Client: The target is the plasmid stabilization protein ParE from Pseudomonadota: MSVTVDFTTEAIRDLSAIARYTDDTWGREQAFRYAELLNKRFVDIAEGRLFSKVLFPKYPHVRVCRCEHHYIFFMSPPESRKPVILGVLHERMNLLARLKDRL

The starting nanobody is: QVQLQESGGGLVQPGGSLRLSCAASGFTLGNYDNYWVRQAPEKGLEWVSTISAGGGTTYYKDSVKGRFTVSRDNAKNTLYLQMNSLKPEDAAQYYCATGLSGIFIILYRGQGTQVTVSS

The two are predicted to dock like this:
Amino acid sequence: MSVTVDFTTEAIRDLSAIARYTDDTWGREQAFRYAELLNKRFVDIAEGRLFSKVLFPKYPHVRVCRCEHHYIFFMSPPESRKPVILGVLHERMNLLARLKDRL
Amino acid sequence: QVQLQESGGGLVQPGGSLRLSCAASGFTLGNYDNYWVRQAPEKGLEWVSTISAGGGTTYYKDSVKGRFTVSRDNAKNTLYLQMNSLKPEDAAQYYCATGLSGIFIILYRGQGTQVTVSS
Repeated sequence: MSVTVDFTTEAIRDLSAIARYTDDTWGREQAFRYAELLNKRFVDIAEGRLFSKVLFPKYPHVRVCRCEHHYIFFMSPPESRKPVILGVLHERMNLLARLKDRL
Repeated sequence: QVQLQESGGGLVQPGGSLRLSCAASGFTLGNYDNYWVRQAPEKGLEWVSTISAGGGTTYYKDSVKGRFTVSRDNAKNTLYLQMNSLKPEDAAQYYCATGLSGIFIILYRGQGTQVTVSS
């Protein structure tokens, strides 16, 4: 069984930072548990099973959903049925400032 | 086609041993972090062990340290879990999984093999 979403380079960097922070803060078992919550949300995104919204009206193709303390930003390219994860950002970050260079 | 296929599960008595195998095809295991994870009935997925990409550094959940050994044979593209001194709480469906180095996001996971420890 494989993950059915794509990731941008920036999204992978976001995920690496989360993994390092959670492992450093809570240890490997809890870091894996947190990553598993994200894994489940990526599957939900791929299968269209969750509620998402447009947070930034200027970028109507960018949708967002929440996982614990992070927002997951994604889009579905018109030619592809496979969503692309654009970023995974902590809820306390300036979300637009962090995303606009990626959009 | 990417595939991970676990084998080696079974029924053992407490204190017994099992060796799990996970054969990979369609990609090279050593380019990724490889995990053993397990799931008991009505419980969430639990991390058991990691062997890292490249150099093969190993990590273990505290409750299995000293009893379980993870290894990878890169020539056979196969991941192993040697389980000794098995306890009833080790009974679970065991999966091998693969992810990008340092991320824990699972890219591939097998169908699992059952380990039962009977009294």

Consultant: Every structure and effect discussed here is computed rather than measured.

Client: Numbering each chain sequentially, what does aspartate in place of the binder's Gly102 do?

Consultant: This CDR3 glycine only grazes ParE's Ala19. The mutation brings a large predicted loss. No reliable pose emerges, so contacts cannot explain why.

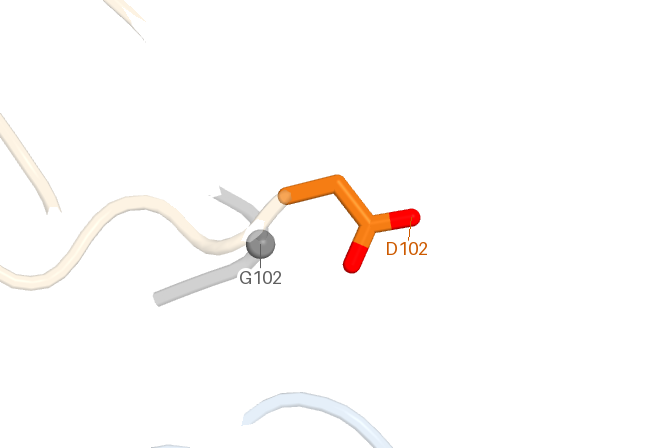
Aspartate in place of Gly102, with no target residue near enough to draw; close-ups show old side chains in gray, new ones in orange and target residues in blue. In every panel, a dashed line is a polar contact in that particular model; the description keeps to bonds found in a majority of the models.

Client: And isoleucine in place of Leu107, also in CDR3?

Consultant: The leucine brushes the target's Met1, Ser2 and Val3. This is a predicted gain, and the design becomes the parent sequence. Isoleucine settles against Val3, perhaps because branching nearer the backbone suits that spot.

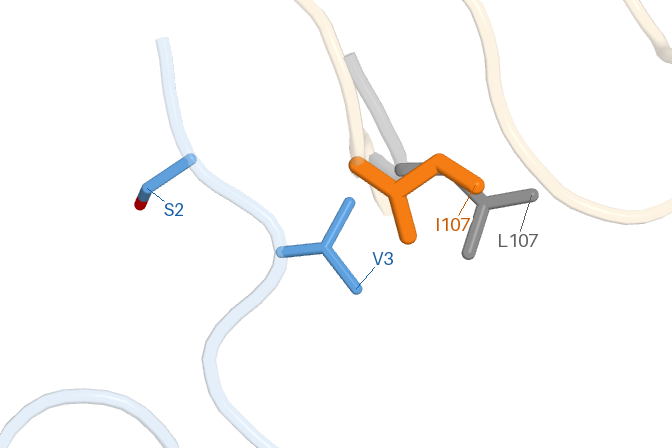
Isoleucine in place of Leu107, beside target Ser2 and Val3.

Client: What about glycine in place of Tyr59?

Consultant: This CDR2 tyrosine rests against ParE's Arg28. The predicted loss is large. Glycine makes no lasting contact, and the binder's Phe104 lets go of target Ala19 and Asp23, suggesting that the tyrosine helps seat the wider interface.

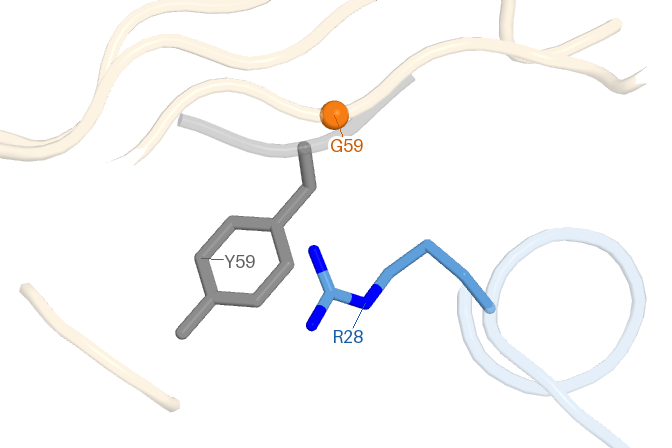
Glycine in place of Tyr59, with target Arg28.

Client: How does tryptophan in place of Phe104 fare?

Consultant: From CDR3, the phenylalanine lies against target Ala19, Asp23, Arg28 and Ala31. A large predicted loss follows. Tryptophan trades Asp23 and Ala31 for ParE's Phe32, and although new contacts form elsewhere, the bigger ring may fit poorly between these helical residues.

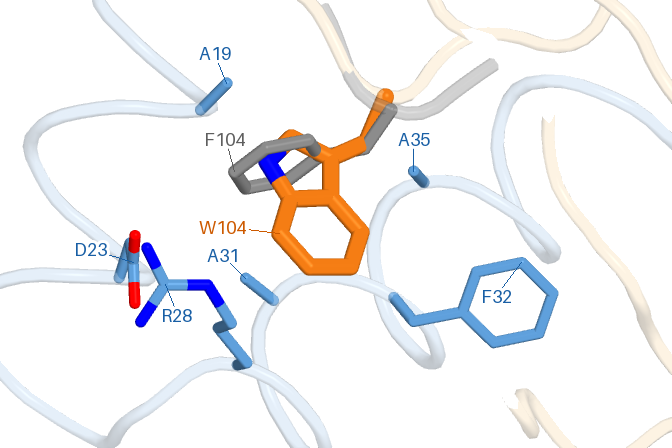
Tryptophan in place of Phe104, among target Ala19, Arg28 and Phe32.

Client: What happens with proline in place of Ser101?

Consultant: This CDR3 serine has no stable contact with ParE. The design shows a predicted gain, so Pro101 joins the parent sequence. Proline makes no stable contact either, but the binder's Ile103 now reaches target Ile12. Its ring may stiffen the loop in a useful shape.

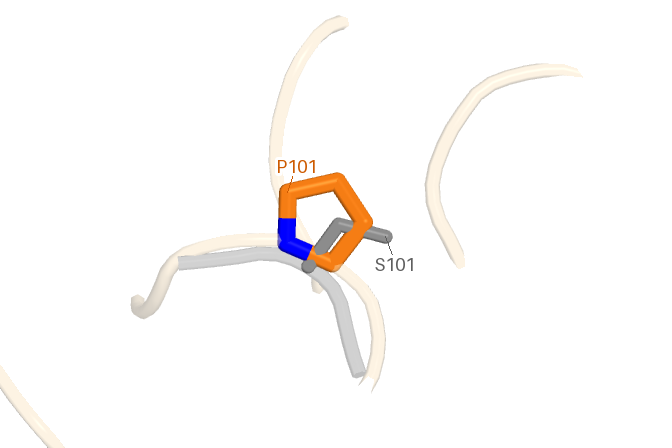
Proline in place of Ser101, with no target residue near enough to draw.

Client: And lysine in place of Tyr59?

Consultant: The tyrosine leans on target Arg28, and this swap gives a large predicted loss. Lysine puts a positive charge beside the positive arginine, so repulsion is a likely cause.

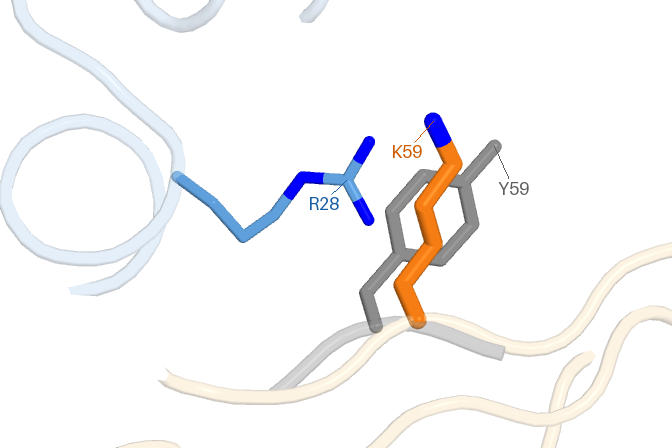
Lysine in place of Tyr59, with target Arg28.

Client: What about methionine in place of Phe104?

Consultant: The ring touches ParE's Ala19, Asp23, Arg28 and Ala31. The prediction is essentially unchanged, and the parent sequence keeps phenylalanine. Methionine holds all four contacts and adds target Phe32, so a flexible nonpolar chain can apparently stand in for the ring.

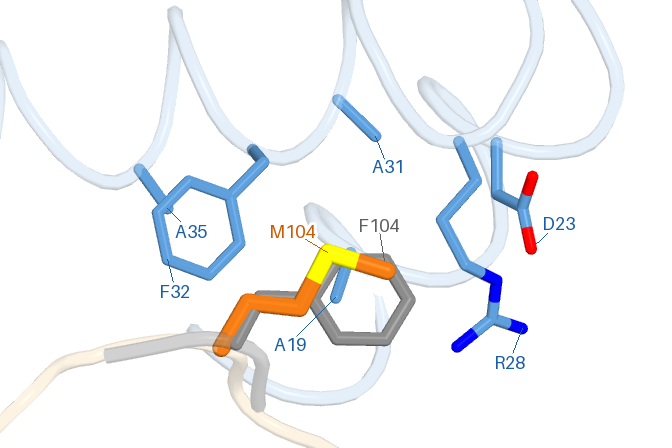
Methionine in place of Phe104, among target Ala19, Asp23, Arg28, Ala31 and Phe32.

Client: How does tryptophan in place of Tyr59 do?

Consultant: Tyrosine's partner is still target Arg28. The result is a predicted loss. Tryptophan also lies against that arginine, so the contacts leave the difference unexplained.

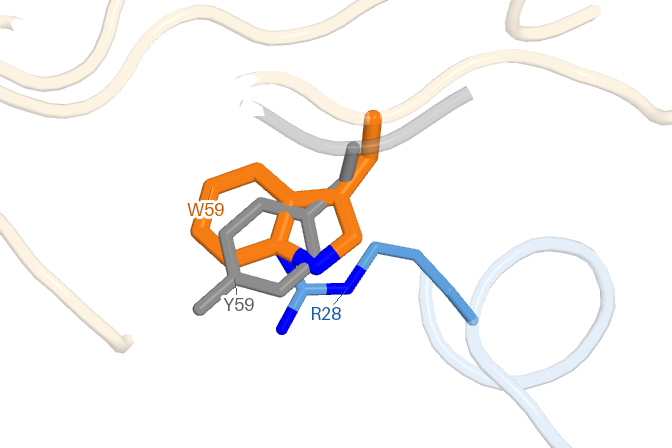
Tryptophan in place of Tyr59, with target Arg28.

Client: And alanine in place of Tyr59?

Consultant: Removing the ring that meets ParE's Arg28 leads to a predicted loss. Alanine only skims the arginine, probably being too short to supply the same surface.

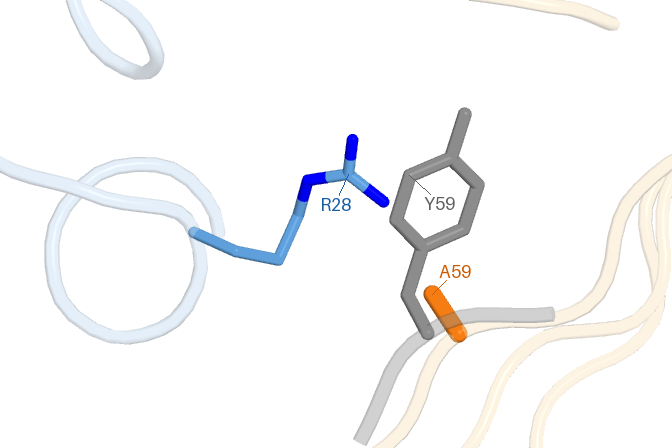
Alanine in place of Tyr59, with target Arg28.

Client: What does leucine in place of Phe104 do?

Consultant: Phenylalanine spans target Ala19, Asp23, Arg28 and Ala31. This design registers a predicted loss. Leucine retains only the two alanines, which suggests that reach matters as well as nonpolar character.

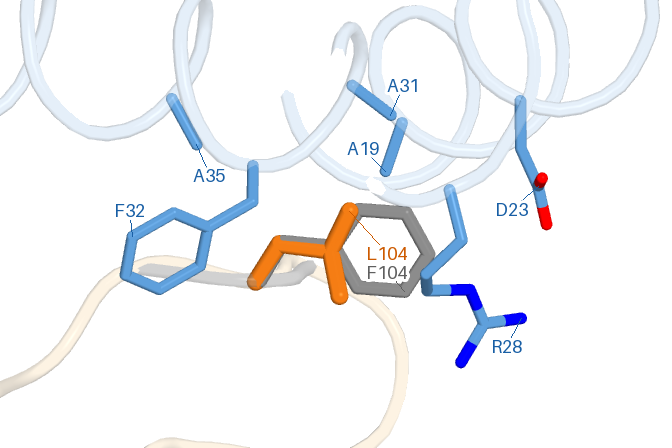
Leucine in place of Phe104, among target Ala19, Asp23, Arg28 and Ala31.

Client: What about tryptophan in place of Phe104, now that the parent sequence has Pro101?

Consultant: Phenylalanine starts with the same four partners, and the outcome is a predicted loss. Tryptophan adds target Phe32 and Ala35, plus a backbone hydrogen bond to Asn39. However, the pose moves, and the binder's Trp47 leaves target Arg28 and Glu29 for Glu36. Making room for the larger ring may cost more than the added contacts repay.

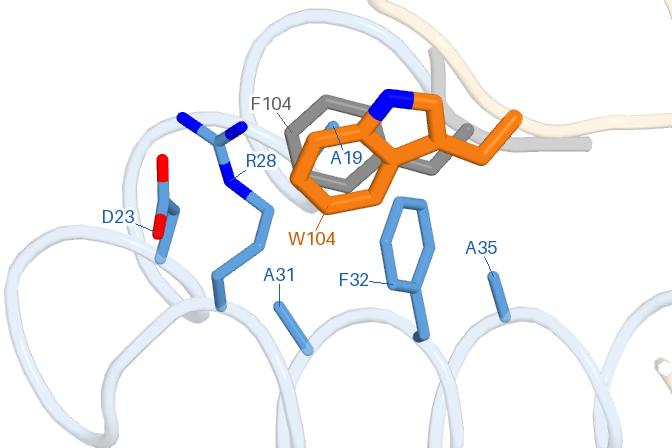
Tryptophan in place of Phe104, among target Arg28, Phe32 and Ala35.

Client: And aspartate in place of Phe104?

Consultant: The ring being replaced covers ParE's Ala19, Asp23, Arg28 and Ala31. Here the predicted loss is large. Aspartate forms a salt bridge with Arg28 but gives up the packing, which one charge pair apparently cannot replace.

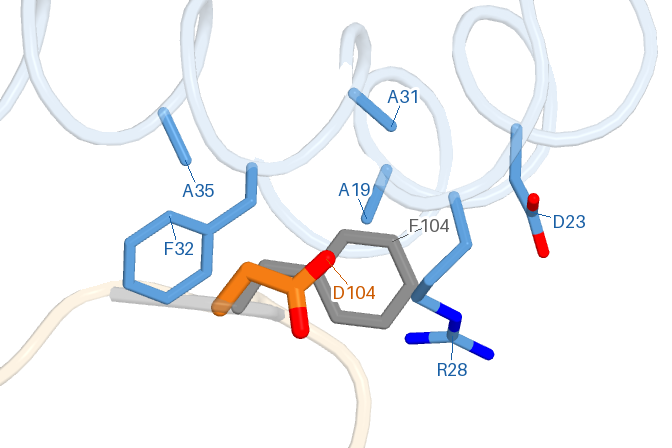
Aspartate in place of Phe104, among target Ala19, Asp23, Arg28 and Ala31.

Client: How does asparagine in place of Gly102 fare?

Consultant: The glycine now lightly touches target Ser16 and Ala19. The prediction holds level, so glycine stays. Asparagine makes the same faint contacts. Since it resembles aspartate in size, the earlier loss here may reflect charge, though the parent sequence has also changed.

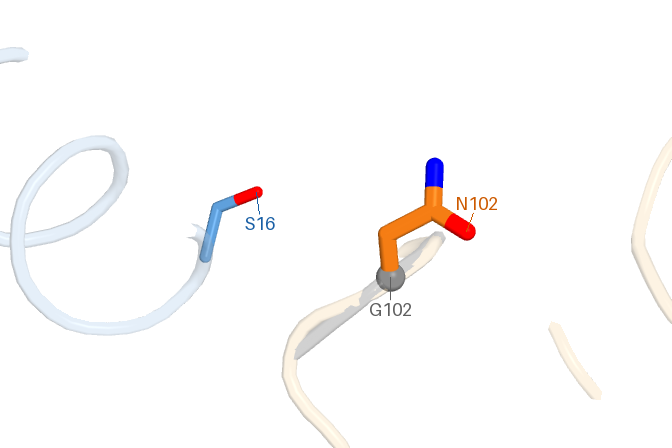
Asparagine in place of Gly102, near target Ser16.

Client: What about alanine in place of Ile107?

Consultant: In the current parent sequence, the isoleucine just grazes ParE's Ser2 and Val3. The mutation produces a large predicted loss. Alanine grazes the same pair, so contacts do not account for it. The branched side chain may support the loop's shape.

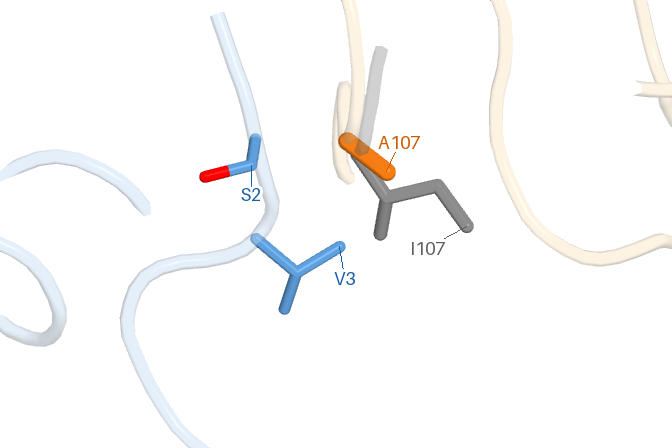
Alanine in place of Ile107, beside target Ser2 and Val3.

Client: And threonine in place of Ile103?

Consultant: This CDR3 isoleucine sits on Ile12, Leu15 and Ser16 of a target helix. A predicted gain results, and Thr103 enters the parent sequence. Threonine keeps Leu15 and Ser16 but drops Ile12, while the binder's Asp62 no longer sits near the similarly charged target Glu29. A smaller, polar side chain may suit the spot beside Ser16, but the contacts do not settle the cause.

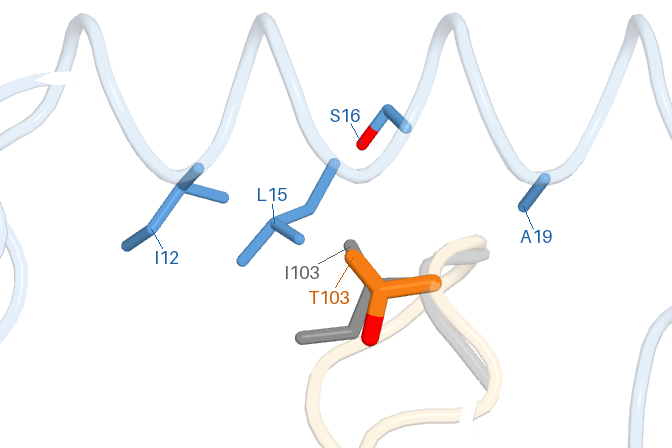
Threonine in place of Ile103, with target Ile12, Leu15 and Ser16.

Client: What does serine in place of Gly30 do?

Consultant: This CDR1 glycine has no lasting contact with ParE. There is no appreciable predicted change, and the mutation is not kept. Serine also finds no partner, presumably because it lies outside the interface.

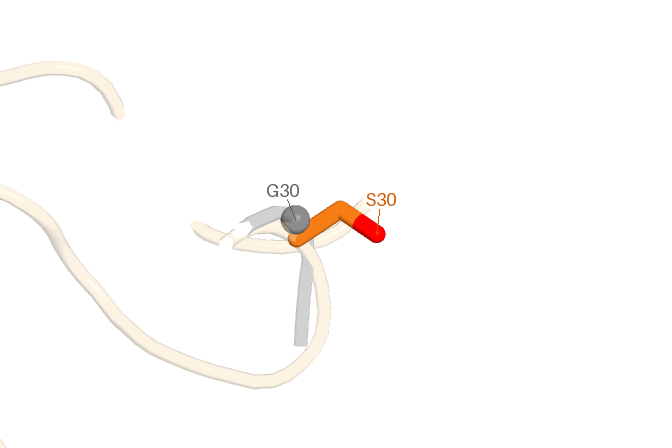
Serine in place of Gly30, with no target residue near enough to draw.

Client: Which design is best overall?

Consultant: The one carrying Pro101, Thr103 and Ile107, a large predicted gain over the start with a confidently modelled interface: QVQLQESGGGLVQPGGSLRLSCAASGFTLGNYDNYWVRQAPEKGLEWVSTISAGGGTTYYKDSVKGRFTVSRDNAKNTLYLQMNSLKPEDAAQYYCATGLPGTFIIIYRGQGTQVTVSS

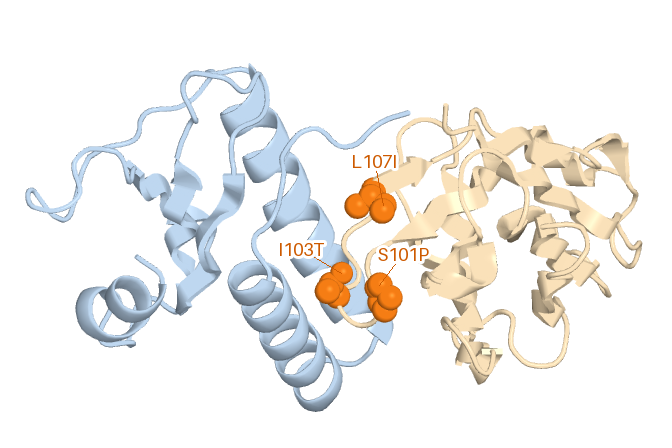
The whole final complex, with the target pale blue, the binder pale orange and side chains that differ from the start as orange spheres.

Client: So what does ParE want from a binder?

Consultant: The predictions favor mostly nonpolar cover for its helices. In CDR3, Phe104 meets target Ala19, Arg28, Ala31 and Phe32, and only methionine matches it among the replacements tried. The binder's Leu100 covers target Phe7 and Ile12, while its Ile105 covers target Leu15, Ala35 and Phe42. ParE's Phe32 is also surrounded by the binder's framework Val37, Leu45 and Trp47 and by its Ile106, which makes a backbone hydrogen bond to target Asn39. The binder's Tyr59 lies on target Arg28, and its Lys61 forms a salt bridge with target Glu29.

Elsewhere in CDR3, the predictions favor proline at 101, threonine at 103 and isoleucine at 107. They argue against aspartate at 102 or 104, tryptophan or leucine at 104, alanine at 107, and trading Tyr59 for something tiny, bulkier or positively charged.